The target was the molybdopterin synthase sulfur carrier subunit from Rhodopirellula sp.

Target sequence: MIIEVLLFAAARELTGREAVQVEVEVSTPRQHGTAGTDISASGEGESAGEESAACVRASCIRQALMQQCPELQPLLPSCRIAVDCEYVGPDARVRPGAEVALIPPVSGG

Starting nanobody, numbered sequentially along its chain: QVQLQESGGGLVQAGGSLRLSCAASGNILSIYELGWYRQAPGKEREFVAAIDRRGFSIYADSVKGRFTISRDNAKNTVYLQMNSLKPEDTAVYYCASLSKSYWGQGTQVTVSS

All structures and binding outcomes here were predicted by computer, and none was measured.

The first candidate, S99I in the binder's CDR3, gave a large predicted loss. The serine had only grazed E13 in a target helix. With isoleucine, the complex could not be modelled reliably, and so faint an original contact did not explain why. The starting design remained the incumbent.

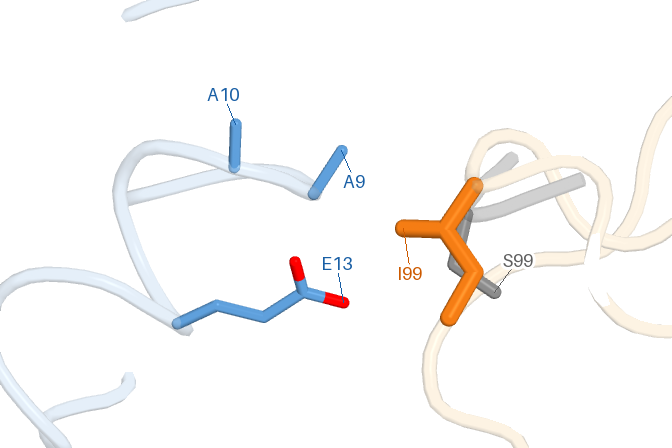
S99I laid onto the earlier pose near target A9, A10 and E13, with the old side chain gray, the new one orange and target residues blue. Here and below, any dashes link polar atoms that lie close in one sampled model; the description keeps to bonds found in a majority of the models.

F56Y, in CDR2, sent computed binding sharply down. The phenylalanine had nestled among target L6, F8, A82, C85, E99 and A101, a mostly nonpolar patch. The tyrosine variant had no dependable pose, perhaps because the site had little room for an added hydroxyl.

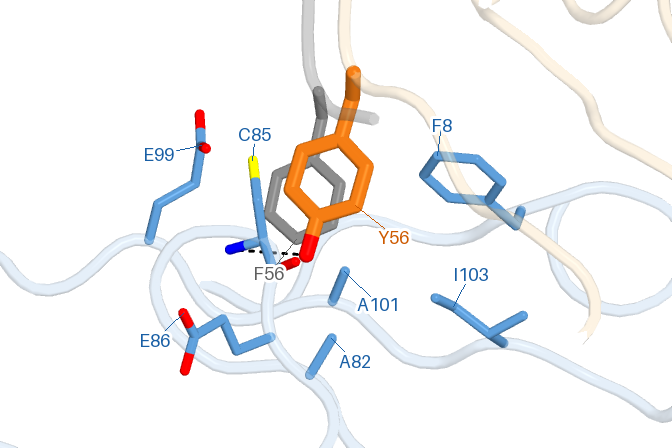
F56Y among target F8, A82, C85, E86, E99, A101 and I103.

Y32D+F56L was predicted to be severely damaging. Binder Y32, in CDR1, had rested against target R12 and E18. Aspartate brought negative charge to that spot, while leucine took the ring away from position 56. No reliable complex emerged, and either replacement could have been responsible.

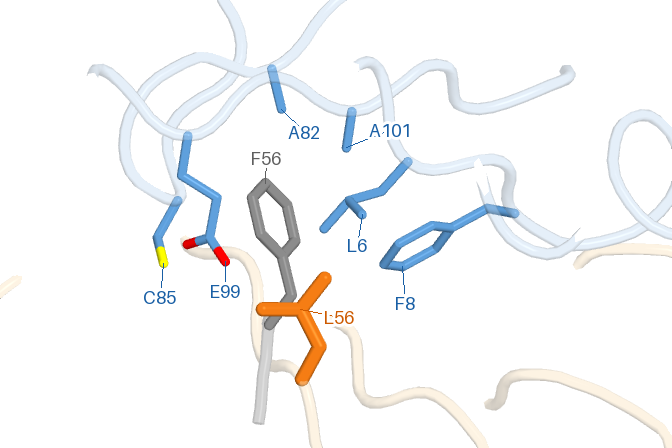
F56L with target L6, F8, A82, C85, E99 and A101.

Y32N+L98F+K100N was expected to reduce affinity greatly. Besides removing the ring at binder position 32, it altered CDR3, where L98 had touched target V106 and K100 had hydrogen-bonded to the backbone of target S107. The binding arrangement became uncertain, and the three replacements could not be judged separately.

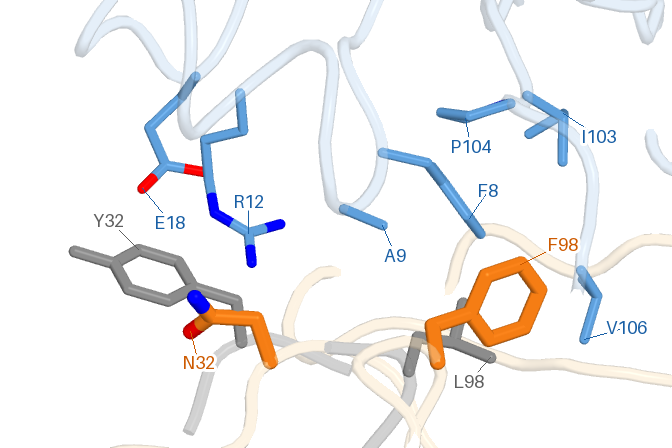
L98F and Y32N near target F8, A9, R12, E18, I103, P104 and V106.

With R54I, computed binding fell steeply. This CDR2 arginine had lain against target L6 while hydrogen-bonding to the backbone of target E18. Isoleucine offered a greasy surface but neither the reach nor the hydrogen-bond donors, which may be why it yielded no convincing pose.

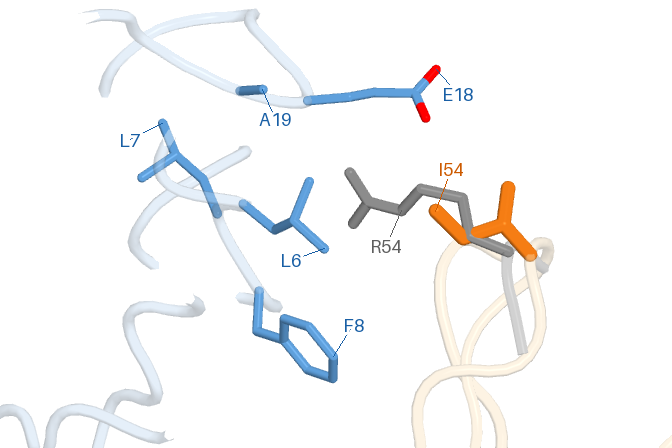
R54I laid onto the earlier pose near target L6, L7, F8, E18 and A19.

I58V, also in CDR2, produced a predicted loss. Valine met the same target residues as isoleucine, Y87 and I103. Being a carbon smaller, it probably filled the space against them less snugly. The starting design was still the incumbent.

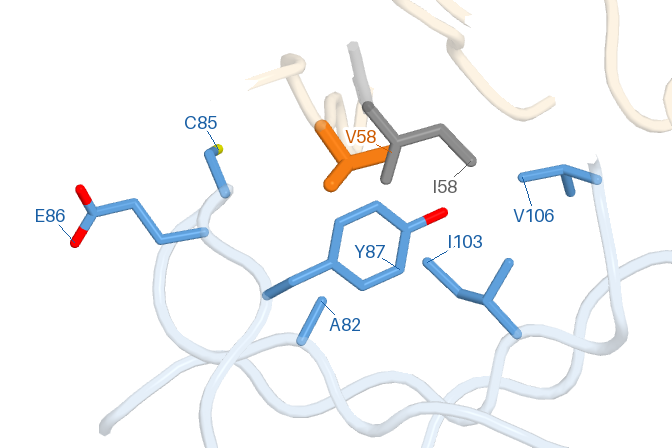
I58V near target A82, C85, E86, Y87, I103 and V106.

D52N+S57A+S99I was expected to enhance affinity, and it became the incumbent. In CDR2, N52 kept the aspartate's contact with target F8 without carrying a charge, and A57 only brushed target C85, as the serine had. Binder I99 now leaned on target A9 and E13.

Removing a charge beside an aromatic ring and adding nonpolar contact with the helix were both plausible benefits. But S99I alone had brought a large predicted loss, so its effect appeared to depend on its companions, and no single replacement could take the credit.

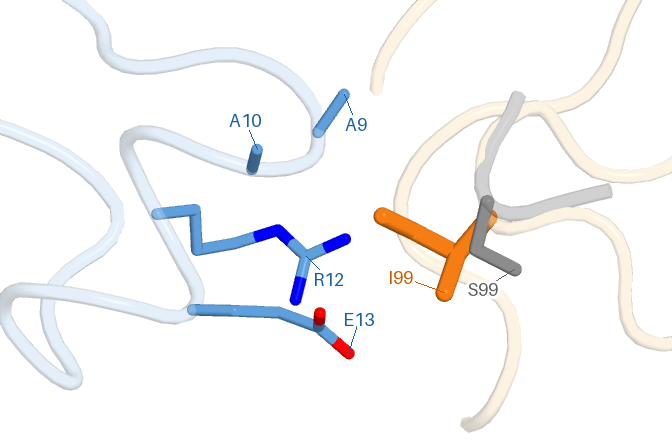
S99I beside target A9, A10, R12 and E13.

A57D was predicted to hurt badly. The binder's alanine had sat at the edge of the interface near target C85, and the aspartate variant could not be placed with confidence. That cysteine is flanked by target D84 and E86, so repulsion between negative charges was a reasonable suspect.

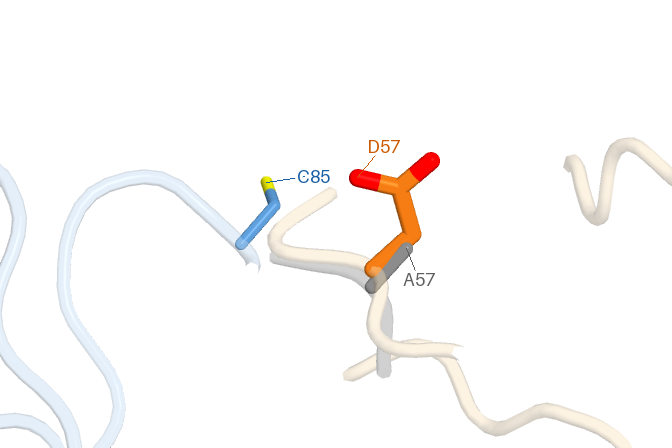
A57D next to target C85.

For F56Y+I58W, the predicted loss was large. In the incumbent, binder F56 occupied its usual patch and I58 touched target F8 and I103. Enlarging both left no trustworthy pose. Crowding was possible, but F56Y had been damaging alone in the earlier predictions, so little could be concluded about the tryptophan.

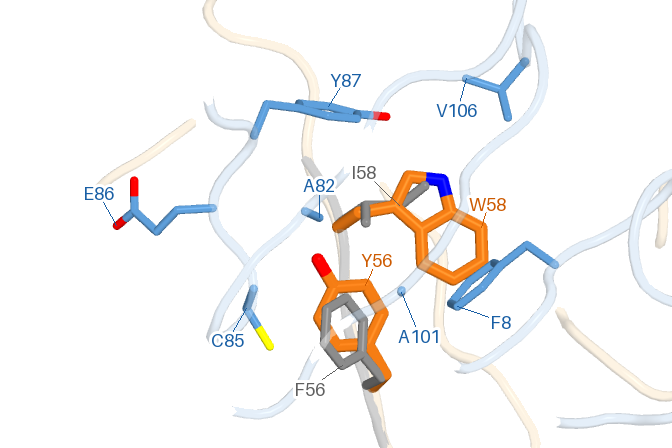
F56Y and I58W laid onto the earlier pose near target F8, A82, C85, E86, Y87, A101 and V106.

Y32W+E33Y also drove computed binding far down. Binder E33 had formed a salt bridge with target R12, hydrogen-bonded to the backbone of target A9 and touched target F8. Tyrosine could not supply that negative charge, and the neighboring tryptophan added bulk where Y32 had met target R12 and E18. Either might have accounted for the lack of a reliable model.

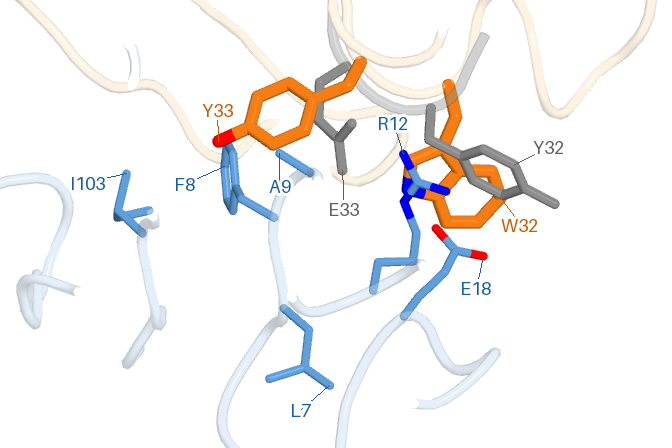
E33Y and Y32W laid onto the earlier pose near target L7, F8, A9, R12, E18 and I103.

S30R, in CDR1, brought a predicted gain and was carried forward. Neither serine nor arginine made a lasting contact with the target, although elsewhere the binder's framework K64 picked up a hydrogen bond to the backbone of target C85. Extra positive charge may have suited this acidic target, but the local contacts offered no explanation.

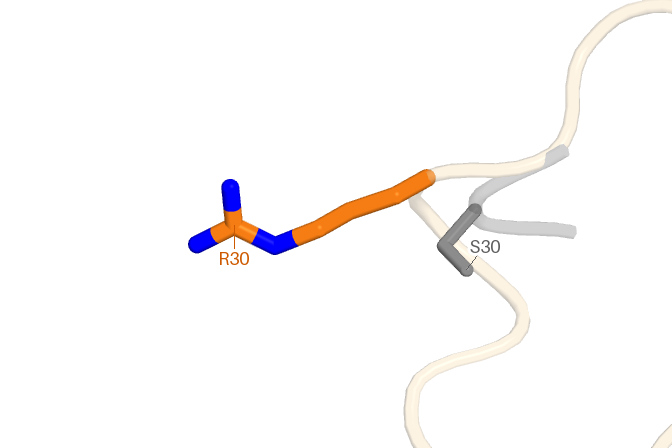
S30R, with no target residue close enough to be drawn.

I99M+K100P was predicted to be advantageous, giving a new incumbent. Binder M99 retained the contacts with target A9 and E13, reached A10 as well, and made a hydrogen bond to target R12 through its own backbone. Proline gave up the lysine's hydrogen bond to target S107 and its contact with G108, while binder L98 lost touch with target V106.

CDR3 had thus traded contacts with the target's C-terminal tail for more contact with the helix. A flexible methionine may have fitted better there, and proline may have steadied the loop, but the two were never tried separately.

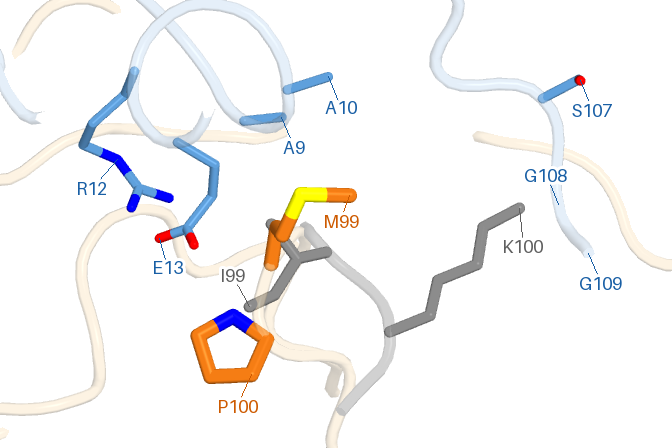
I99M and K100P with target A9, A10, R12, E13, S107, G108 and G109.

F56Y, tried on this incumbent, was expected to reduce affinity substantially. This time there was a pose to inspect. Tyrosine kept all the phenylalanine's neighbors and added hydrogen bonds to the backbone of target A82 and C85. Those bonds apparently did not repay the cost of fitting a hydroxyl into the site and stripping it of water.

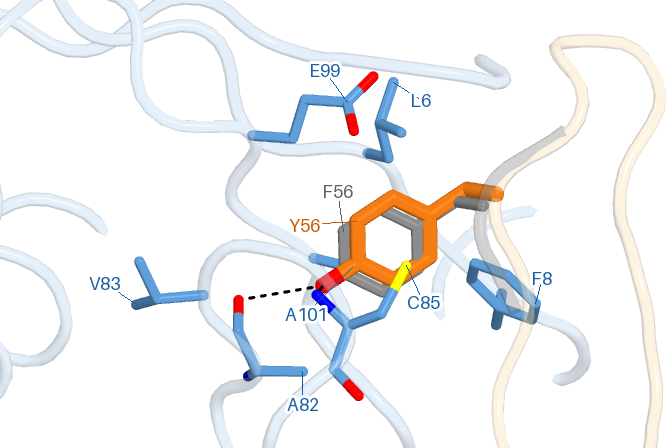
F56Y among target L6, F8, A82, V83, C85, E99 and A101.

A large predicted loss followed F56W, too. Tryptophan touched the same target residues and gained a hydrogen bond to target E99. As with tyrosine, an extra bond did not mean a better design, and the larger ring may have strained the fit.

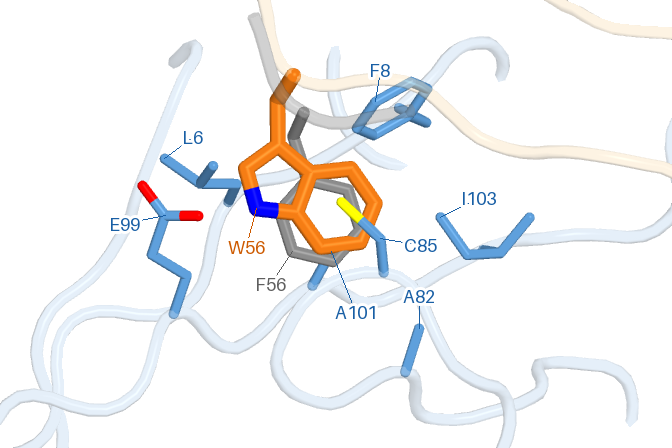
F56W among target L6, F8, A82, C85, E99, A101 and I103.

L98G was predicted to be highly damaging. In the incumbent, this CDR3 leucine rested on target A9, and with glycine the pose was no longer dependable. Losing the side chain probably removed nonpolar contact and loosened the loop that presented binder M99.

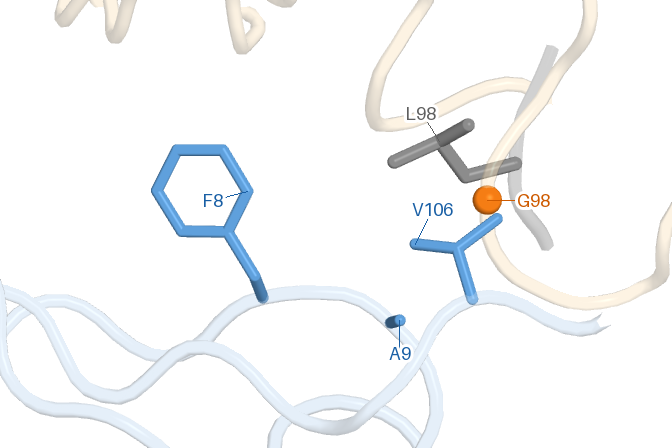
L98G near target F8, A9 and V106.

Computed binding dropped heavily with F56M. Methionine reached every target residue that phenylalanine had, and V100 besides, so the list of contacts did not explain the loss. Taken with the tyrosine and tryptophan results, it suggested that the site favored a flat, rigid, nonpolar ring of just phenylalanine's size.

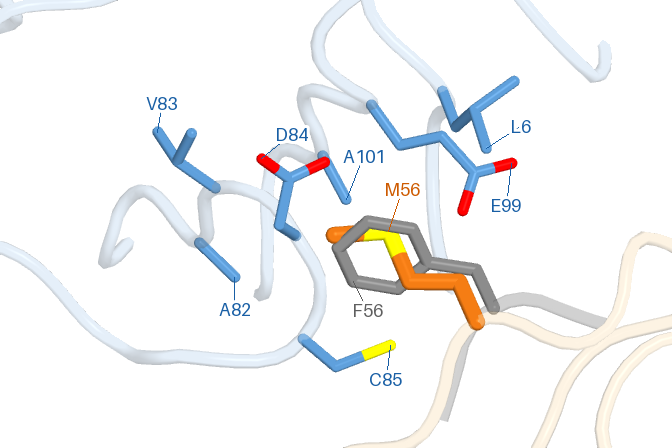
F56M among target L6, A82, V83, D84, C85, E99 and A101.

A57Y was expected to help, and it took over as the incumbent. Where alanine had scarcely reached target C85, tyrosine lay against it, although binder I58 lost its contact with target F8. A large, uncharged side chain seemed to cover useful surface at a spot where aspartate had fared poorly.

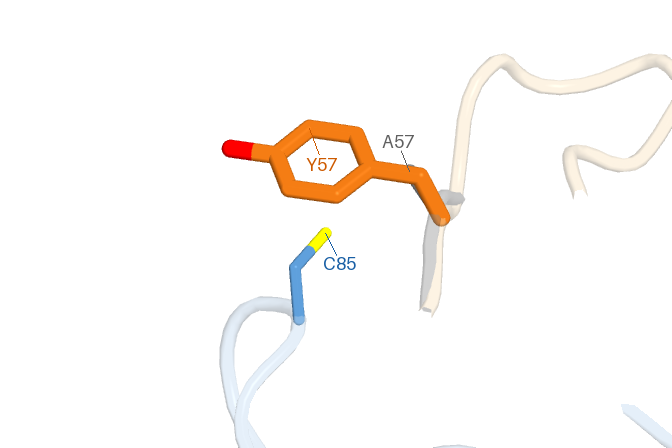
A57Y next to target C85.

Y32Q+N52S+I58T resulted in a large predicted loss. It removed the binder's ring beside target R12 and E18, shortened the side chain facing target F8, and set a smaller, polar residue against target Y87 and I103. No credible complex was obtained. The earlier valine result cast suspicion on position 58, though all three replacements may have contributed.

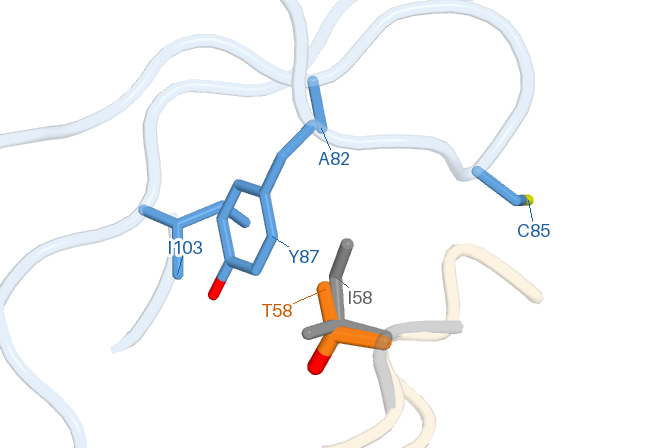
I58T laid onto the earlier pose near target A82, C85, Y87 and I103.

R53N, in CDR2, was predicted to be tolerated, leaving computed binding about the same. The arginine's salt bridge to target E18 gave way to a hydrogen bond from asparagine, suggesting that a neutral polar partner was enough there. The incumbent kept its arginine.

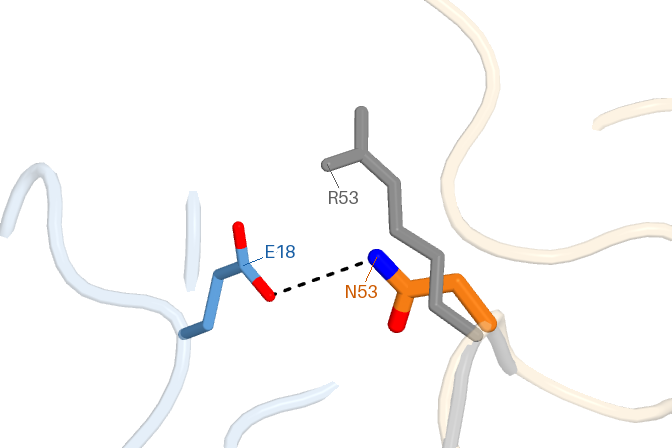
R53N beside target E18.

The best design overall was therefore the one completed by A57Y, differing from the start by S30R+D52N+S57Y+S99M+K100P. It had a confidently modelled interface and a large predicted gain over the starting nanobody.

Final sequence: QVQLQESGGGLVQAGGSLRLSCAASGNILRIYELGWYRQAPGKEREFVAAINRRGFYIYADSVKGRFTISRDNAKNTVYLQMNSLKPEDTAVYYCASLMPSYWGQGTQVTVSS

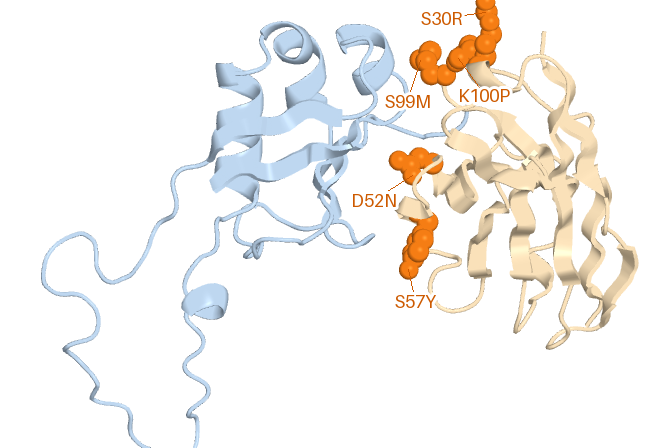
The whole final complex, with the target pale blue, the binder pale orange and the side chains that differ from the start as orange spheres.

Above all, the predictions favored phenylalanine at binder position 56, in the patch around target L6, F8, A82, C85 and A101. Around it, they favored isoleucine at 58 against target Y87 and I103, tyrosine at 57 on target C85, and arginine at 54, which in the final model touched target L6 and formed a salt bridge with target E4. Binder position 53 accepted either arginine or asparagine opposite target E18.

Toward the target's helix, the preferred binder had L98 on target A9 and M99 along target A9, A10 and E13. It retained Y32 and E33 against target R12, though neither was changed alone, and its N52, M99 and P100 were supported only in combinations. Binder R30 was favored without any steady contact. The framework contacts, Y37 and F47 on target V106 and K64 with target E86, persisted but were never probed.

The predictions argued against tyrosine, tryptophan or methionine at binder position 56, negative charge at 57, smaller side chains at 58, isoleucine at 54 and glycine at 98. Near the target's nonpolar patch, they appeared to reward a close match in shape more than additional hydrogen bonds.